# Fitting a minibinder to a Nocardioides sigma factor

How does a small protein hold on to a surface where oily and charged side chains lie side by side? Covering nonpolar groups is favorable, but covering polar ones costs them their water, and the binder has to offer something in return. That is the problem posed by this largely helical site on an RNA polymerase sigma factor from Nocardioides.

Target sequence: METNTAPTRIGTDPQAFEVFYREHLAYVSRYVALRTTDPHTAADLTAEIFSRVIVAASGYRRSSGPPRAWLTGIARNVISDHARSAARESAAYGRLQGRRLLDEDATERLVERISDHARGRELLARVASLPEGQRALVELVAVDELPLTEAAKVLGISAGNARIRWHRARRALRDAVPAPIPAPALEATS

Starting binder, 65 residues: MEEFFERLKEEAQKRYGGEPVLSVVYDENGRPYVNFSKDMKNIISLEEFKELFKEVYREYFYPDY

Backbone model:
């Protein structure tokens, strides 16, 4: 949304930081809850994401996409860094073990997205077999609900490339997904 | 989420005093600090803010853990 608080205002407008948090906390919380295995990790990663937002805010450029796309890029990096650290420390207990520990009860205490977390996790599991580029795009669009053009910016690919990947990924998933894959929210129709 | 933000500000006021606001300031080297008072006299490091945030976040979203 063009009306979202620009991250560059965080250091210059006394209320910009709080407004930015209010606009994005629910989104970040869901992003983390779908990809983490326990409440302490979820709190740690959410705090880390917003810490990195504070550090990076003065460098925000519109070329990174709207604020939500820029923020999602940060969140992806935080989760990726965590996954590498966790894999090194707990090689015998991967993401599957952690998913069981952060069960539906813990997730249901997150506000309005309780029932959606189970479906989001099922989608994440089903896309795991896709080639990495297709998987990353489907996660951003279908699970994280970004418009396709914003997901393209998160991944650093062209809008045309994103459309091709999206089309291929949807075909590959058609018989493997029990719920319909959401239609892409395309921003650029010209 | 409004309730979460009020709890964060209440906990900040309890720990650091002052009238709670949440804003970011940067020092001369570009290092960020979090400010939680209108008179800019109560600022904390980013690390201190992360710990405050994590505690309030966990208690709000995961109270049974």
């Amino acid at each position: 949304m063009e009306t979202n608080t620009a991250p560059t205002r965080i250091g210059t407008d006394p209320q910009a930081f709080e407004v930015f948090y209010r606009e994005h906390l629910a989104y970040v919380s869901r992003y983390v809850a779908l990809r983490t295995t326990d409440p302490h990790t979820a709190a740690d990663l959410t705090a880390e994401i917003f810490s990195r937002v504070i550090v990076a805010a003065s460098g925000y450029r519109r070329s990174s996409g709207p604020p939500r796309a820029w923020l999602t890029g940060i969140a992806r990096n935080v989760i990726s860094d965590h996954a590498r650290s966790a894999a090194r420390e707990s090689a015998a207990y991967g993401r599957l073990q952690g998913r069981r520990l952060l069960d539906e009860d813990a997730t249901e205490r997150l506000v309005e997205r309780i029932s959606d977390h189970a479906r989001g996790r099922e989608l994440l599991a089903r896309v795991a077999s896709l080639p990495e580029g297709q998987r990353a795009l489907v996660e951003l669009v279908a699970v994280d609900e970004l418009p396709l053009t914003e997901a393209a910016k998160v991944l650093g690919i062209s809008a045309g490339n994103a459309r091709i990947r999206w089309h291929r990924a949807r075909r590959a998933l058609r018989d493997a997904v029990p719920a319909p894959i959401p239609a892409p929210a395309l921003e650029a129709t010209s | 989420m409004e309730e979460f933000f009020e709890r964060l500000k209440e906990e900040a006021q309890k720990r650091y005093g002052g009238e709670p606001v949440l804003s970011v300031v940067y020092d001369e080297n570009g290092r960020p600090y979090v400010n939680f008072s209108k008179d800019m006299k109560n600022i904390i490091s980013l690390e201190e803010f992360k710990e405050l945030f994590k505690e309030v976040y966990r208690e709000y979203f995961y109270p049974d853990y």

Every structure and binding effect described here is predicted by computation, not measured. Each step edits the parent, meaning the best design so far, and is judged against it.

## The first helix

Step 1. What happens when p.Phe5His puts a polar ring in the binder's first helix?

Prediction: The edit boosts binding, and this design becomes the parent. Phe5 lies against the target's Tyr21, Arg22 and Leu25. Histidine keeps that seat and adds a hydrogen bond to Tyr21, while the binder's Phe4 also comes to touch Tyr21. A flat ring that can hydrogen-bond seems suited to this partly polar patch.

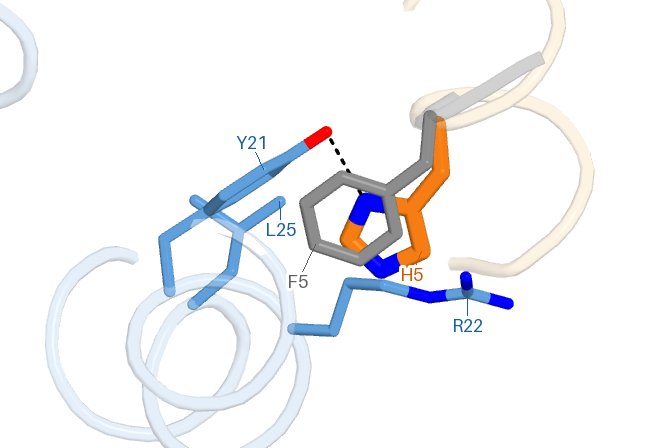
The p.Phe5His edit beside the target's Tyr21, Arg22 and Leu25, with the old side chain gray, the new one orange and target residues blue. These views use one predicted model apiece and draw its polar contacts as dashes; only those that persist from model to model count as bonds in the text.

Step 2. How does an aliphatic side chain, p.His5Leu, fare in the same place?

Prediction: Binding is diminished, so His5 stays. Leucine touches the target's Glu18 and Tyr21 but leaves Arg22 and Leu25, and it cannot make the hydrogen bond. Since histidine outdoes both phenylalanine and leucine, this position probably rewards more than hydrophobicity.

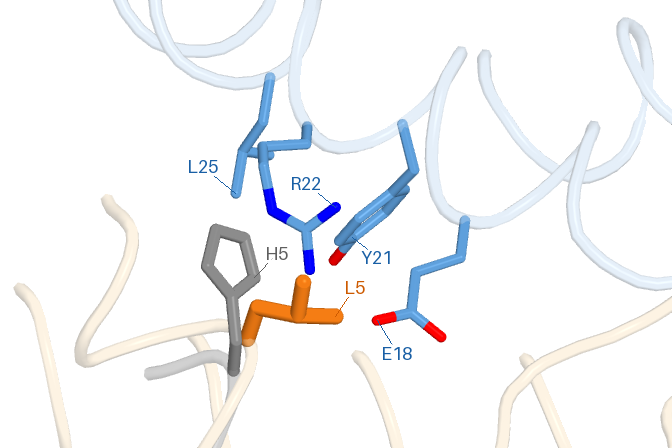
The p.His5Leu edit with the target's Glu18, Tyr21, Arg22 and Leu25.

## The second helix and the loop before it

Step 3. What follows from shrinking a side chain of the second helix with p.Tyr57Ser?

Prediction: The edit is neutral and is not kept. Tyr57 spans the target's Leu25, Ser29, Ala43 and Thr46 and hydrogen-bonds to Ser29, whereas serine reaches only Ala43. New contacts elsewhere, including a hydrogen bond from the binder's His5 to the target's Glu18, may offset the loss.

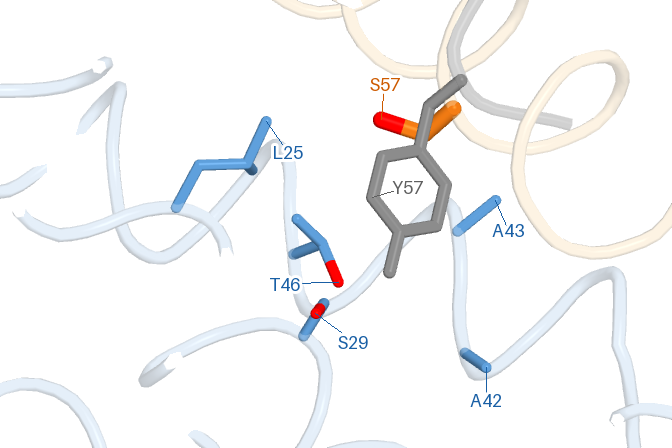
The p.Tyr57Ser edit with the target's Leu25, Ser29, Ala42, Ala43 and Thr46.

Step 4. One turn along, what does p.Phe61Asn do?

Prediction: Binding is essentially unchanged, and the parent stands. Phe61 only grazes the target's Ala106, Leu110 and Arg113, and asparagine brushes Leu110 and Arg113. A ring so loosely engaged presumably has little to lose.

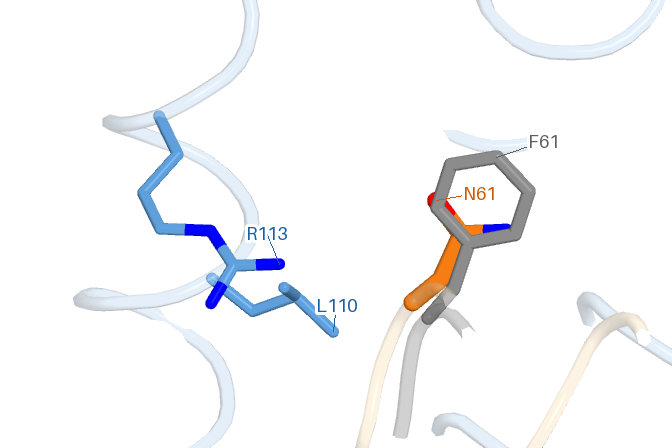
The p.Phe61Asn edit near the target's Leu110 and Arg113.

Step 5. What comes of p.Ile44Val, which trims one carbon from a loop residue?

Prediction: This is beneficial, and Val44 joins His5 in the new parent. Neither side chain makes lasting contact with the target, and the only other difference is that the binder's Tyr65 leaves the target's Pro39. The contacts do not explain the gain.

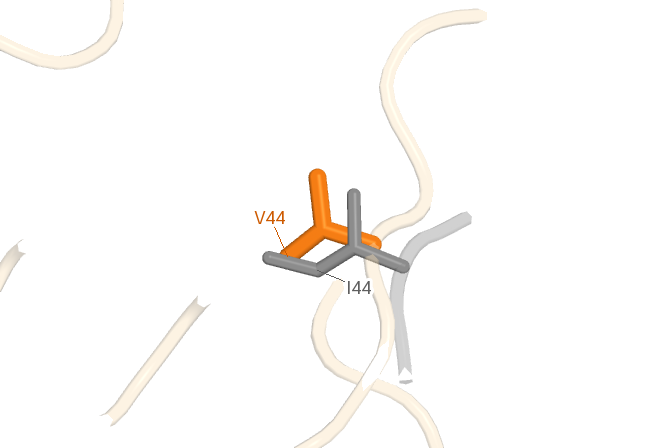
The p.Ile44Val edit, with no target residue near enough to draw.

Step 6. How does the second helix respond to a larger hydrophobe, p.Leu46Phe?

Prediction: Binding falls sharply, so Leu46 is retained. Leucine rests on the target's Ile54, and phenylalanine touches Ser51 as well. Yet the binder's Lys50 loses Ser51 and its Tyr62 loses the target's Ala106, although other contacts form. Perhaps the rigid ring is too bulky here and changes how the helix sits.

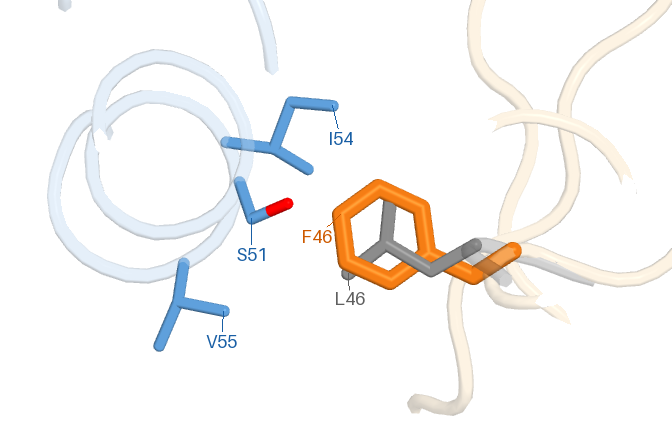
The p.Leu46Phe edit with the target's Ser51, Ile54 and Val55.

## The loop before the first strand, and positions around the interface

Step 7. What if p.Leu22Ala cuts a loop side chain back to a methyl group?

Prediction: The edit is strongly deleterious and is discarded. Leu22 nestles among the target's Phe17, Glu18 and Tyr21, while alanine merely skims Pro14, Phe17 and Glu18. The binder's Phe53 also loses the target's Tyr21. Alanine likely leaves a gap beside these aromatic rings and offers nothing in exchange.

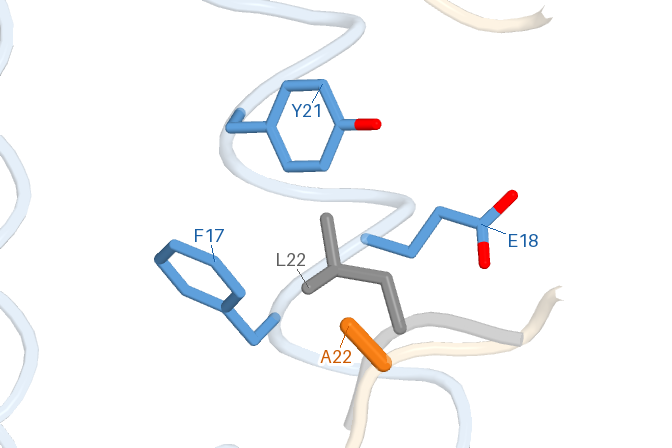
The p.Leu22Ala edit with the target's Phe17, Glu18 and Tyr21.

Step 8. And what does p.Leu22His do at that position?

Prediction: Binding stays about level, and the parent remains. Histidine abandons leucine's partners for the target's Pro14, and the neighboring strand shifts. The binder's Val21 now meets the target's Phe17, while its Val24 trades Phe17 and Ile54 for a backbone hydrogen bond with the target's Gly11. This alternative fit may make up for the lost leucine.

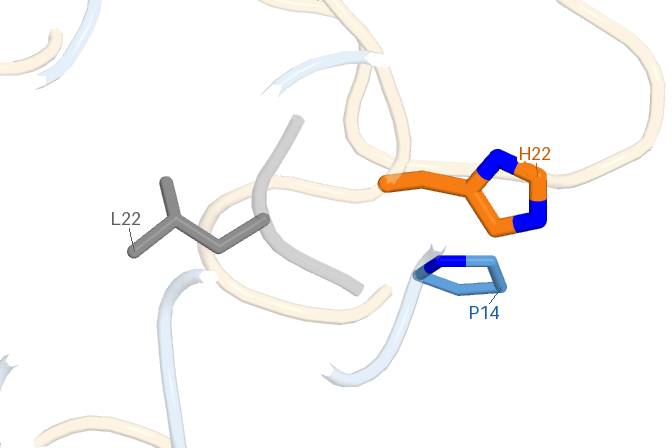
The p.Leu22His edit near the target's Pro14, with the old binder overlaid on the new pose.

Step 9. Back on the second helix, how does p.Tyr57Lys fare?

Prediction: It greatly diminishes binding, and Tyr57 stays. Lysine preserves the hydrogen bond to the target's Ser29 and the contacts with Ala43 and Thr46, though the binder's Lys54 loses Ala43. Because serine is tolerated, losing the ring is an unlikely explanation. More plausibly, lysine carries a charge into a sheltered spot with no acidic partner.

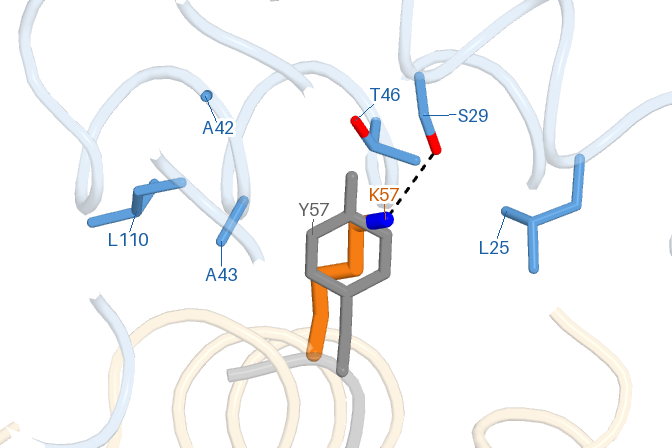
The p.Tyr57Lys edit with the target's Leu25, Ser29, Ala42, Ala43, Thr46 and Leu110.

Step 10. What results from combining p.Lys9Arg in the first helix with p.Leu22Asn in the loop?

Prediction: The pair is neutral, and neither edit is adopted. Lys9 forms a salt bridge with the target's Glu18, but arginine finds no stable partner. Asn22 moves to the target's Pro14, as histidine does, and the backbone bond between the binder's Val24 and the target's Gly11 reappears. Polar residues at position 22 seem to encourage this shift, though the two edits' effects cannot be separated.

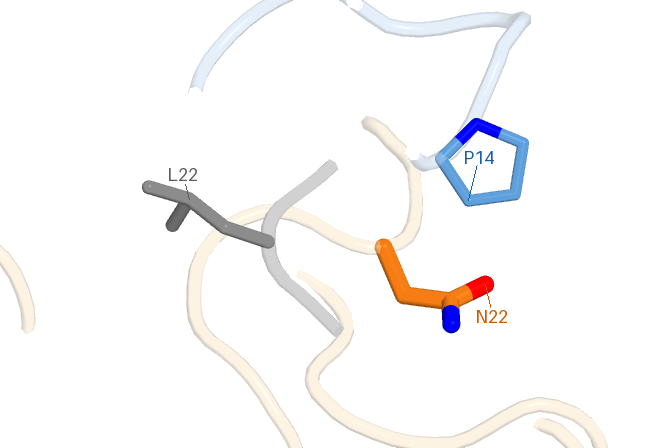
The p.Leu22Asn edit near the target's Pro14, with the old binder overlaid on the new pose.

Step 11. What about p.Phe49Tyr in the second helix together with p.Tyr65Gln at the C-terminus?

Prediction: Binding hardly moves, so the parent is kept. Tyr49 maintains phenylalanine's contact with the target's Phe17 and adds Ile54. Gln65 gives up tyrosine's hydrogen bonds to the target's Asp103 and Arg109, along with its contact with Ala106. Either both edits matter little or their effects cancel.

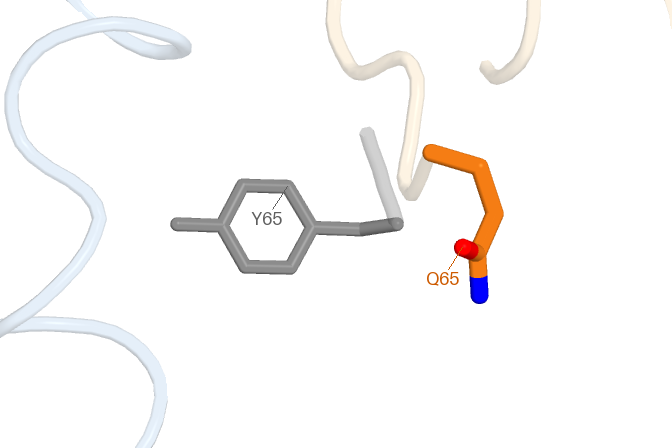
The p.Tyr65Gln edit, with the old binder overlaid on the new pose and no target residue near enough to draw.

Step 12. What does the loop make of a phenyl ring, p.Leu22Phe?

Prediction: The edit is deleterious, and Leu22 remains. Phenylalanine touches the same target residues, Phe17, Glu18 and Tyr21, but the binder's Phe53 loses Tyr21, as it does with alanine. In this arrangement leucine appears to be the best-fitting size, with too much bulk costing less than too little.

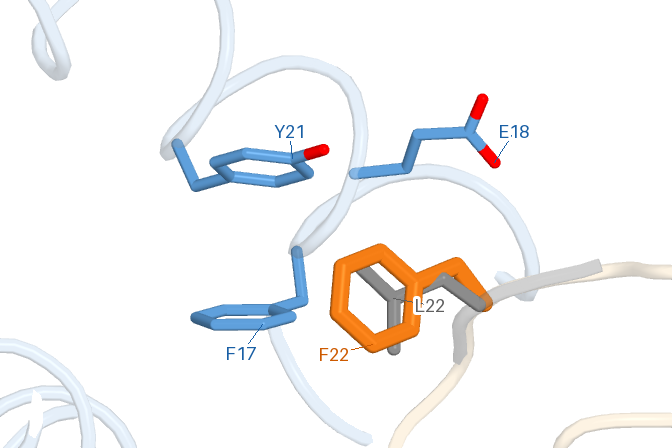
The p.Leu22Phe edit with the target's Phe17, Glu18 and Tyr21.

## The C-terminal end

Step 13. What is the effect of p.Tyr62Arg in the binder's tail?

Prediction: Binding weakens, and the edit is dropped. Tyr62 lies on a nonpolar patch made by the target's Pro39, Ala106 and Leu110. Arginine settles nowhere on the target, and the binder's Arg58 also loses the target's His40. A flexible, charged chain is probably a poor cover for this patch.

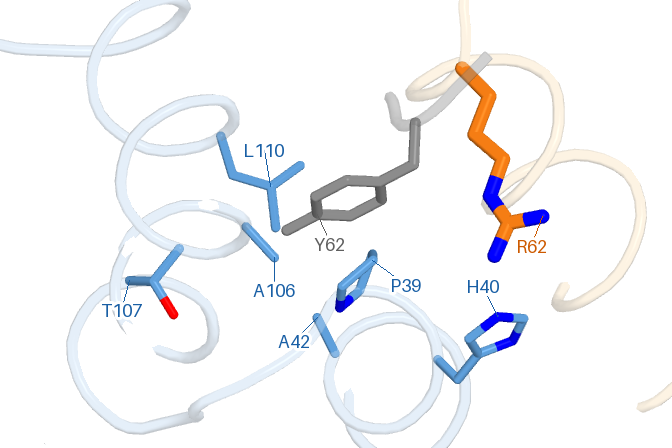
The p.Tyr62Arg edit with the target's Pro39, His40, Ala42, Ala106, Thr107 and Leu110.

Step 14. How does p.Tyr62His compare with the parent?

Prediction: It too diminishes binding, leaving Tyr62 in place. Histidine holds the target's Pro39 but misses Ala106 and Leu110. Together, the two replacements suggest that bridging these parts of the target takes a large, mostly nonpolar ring.

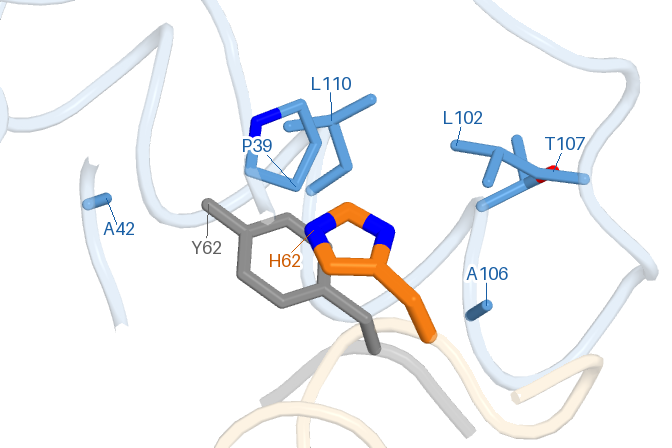
The p.Tyr62His edit with the target's Pro39, Ala42, Leu102, Ala106, Thr107 and Leu110.

Step 15. Next door, what does the extra bulk of p.Phe61Trp bring?

Prediction: The effect is neutral, and the parent is unchanged. Here Phe61 meets the target's Leu110, Arg113 and Ile114. Tryptophan keeps only Arg113, and the binder's Tyr62 loses the target's Ala106. With asparagine also tolerated, position 61 appears fairly indifferent to size and polarity.

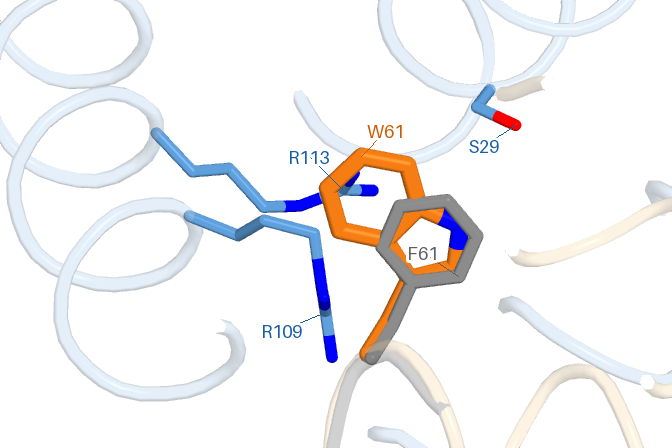
The p.Phe61Trp edit with the target's Ser29, Arg109 and Arg113, the old binder overlaid on the new pose.

## The N-terminal end

Step 16. What happens when p.Glu2Ala and p.Lys9His replace two charged residues at once?

Prediction: Together they boost binding, and both pass into the new parent. Ala2 forfeits the salt bridge to the target's Arg22, and His9 replaces the salt bridge to the target's Glu18 with a hydrogen bond and close packing. The binder's His5 switches its hydrogen bond from the target's Tyr21 to Arg22. Exposed salt bridges often contribute little, so snug neutral contacts may serve better, but neither edit can be credited alone.

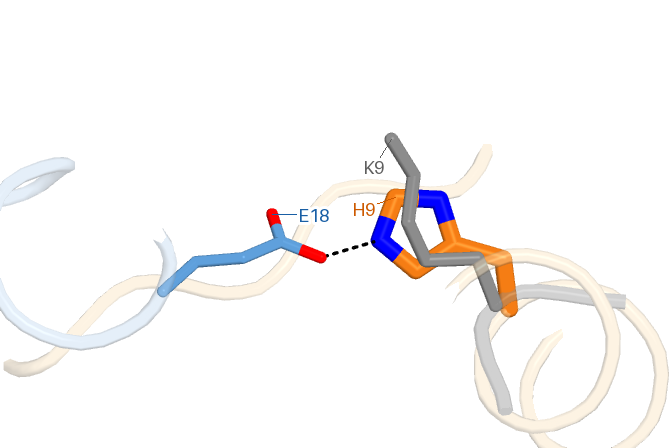
The p.Lys9His edit beside the target's Glu18.

Step 17. How does the first helix take p.Phe4Leu?

Prediction: The edit is highly deleterious and is not carried forward. Phe4 covers the target's Tyr21 and Leu25, whereas leucine reaches only Leu25. The binder's His9 also stops resting against the target's Glu18, and its Phe53 leaves the target's Phe50. The ring may both cover Tyr21 and steady the surrounding interface.

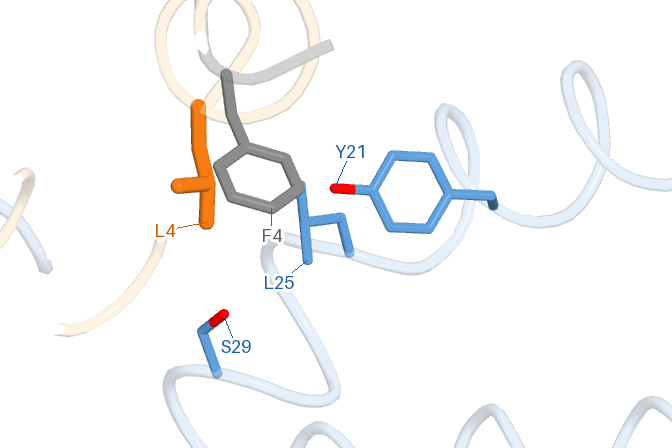
The p.Phe4Leu edit with the target's Tyr21, Leu25 and Ser29.

Step 18. One turn further on, what does p.Leu8Ala do?

Prediction: Binding drops steeply, so Leu8 is kept. Leucine leans on the target's Tyr21, which alanine is too short to reach, and the binder's His9 again loses its packing against the target's Glu18. The binder's Leu22 gains contact with Tyr21, apparently without compensating. Leu8 probably helps seat the first helix.

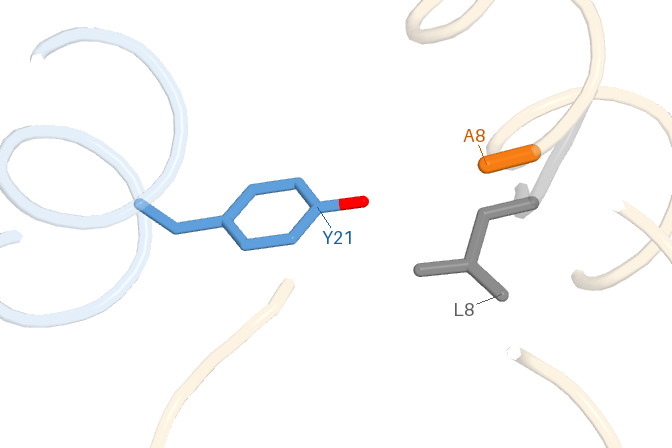
The p.Leu8Ala edit beside the target's Tyr21.

## The interface as a whole

The best design is the parent from step 16, carrying p.Glu2Ala, p.Phe5His, p.Lys9His and p.Ile44Val. It is predicted to bind far better than the starting binder, and its interface is modelled with confidence.

Final binder: MAEFHERLHEEAQKRYGGEPVLSVVYDENGRPYVNFSKDMKNIVSLEEFKELFKEVYREYFYPDY

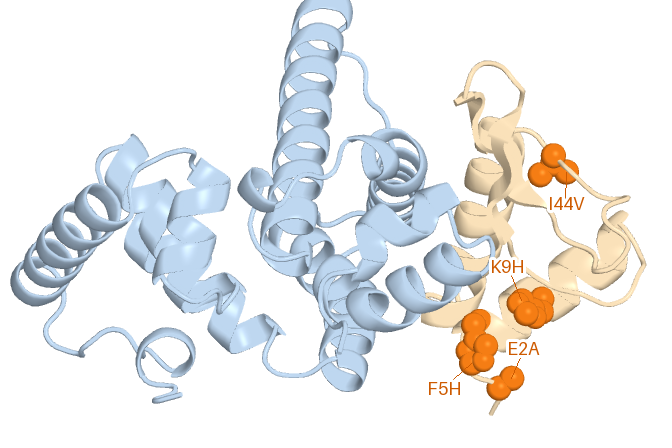
The final complex, with the target pale blue, the binder pale orange and side chains that differ from the start shown as orange spheres.

So what does this target want? The predictions favor well-fitted hydrophobic cover over its Phe17, Tyr21, Leu25 and Ile54. On the binder, that means an aromatic ring at position 4 and leucines at 8, 22 and 46. They also favor a large ring, Tyr62, across the target's Pro39, Ala106 and Leu110.

At the polar edge formed by the target's Glu18 and Arg22, they favor histidines that both pack and hydrogen-bond: His5 on its own evidence, and His9 only in company with Ala2. Val44 is favored for reasons the contacts leave open. Binder position 61 is permissive, 57 accepts serine, and 22 accepts histidine with a shifted fit.

The predictions argue against shrinking the binder's side chains at 4, 8 or 62, placing alanine at 22, or enlarging 22 or 46 to phenylalanine. They also disfavor leucine at 5 and a positive charge at 57 or 62.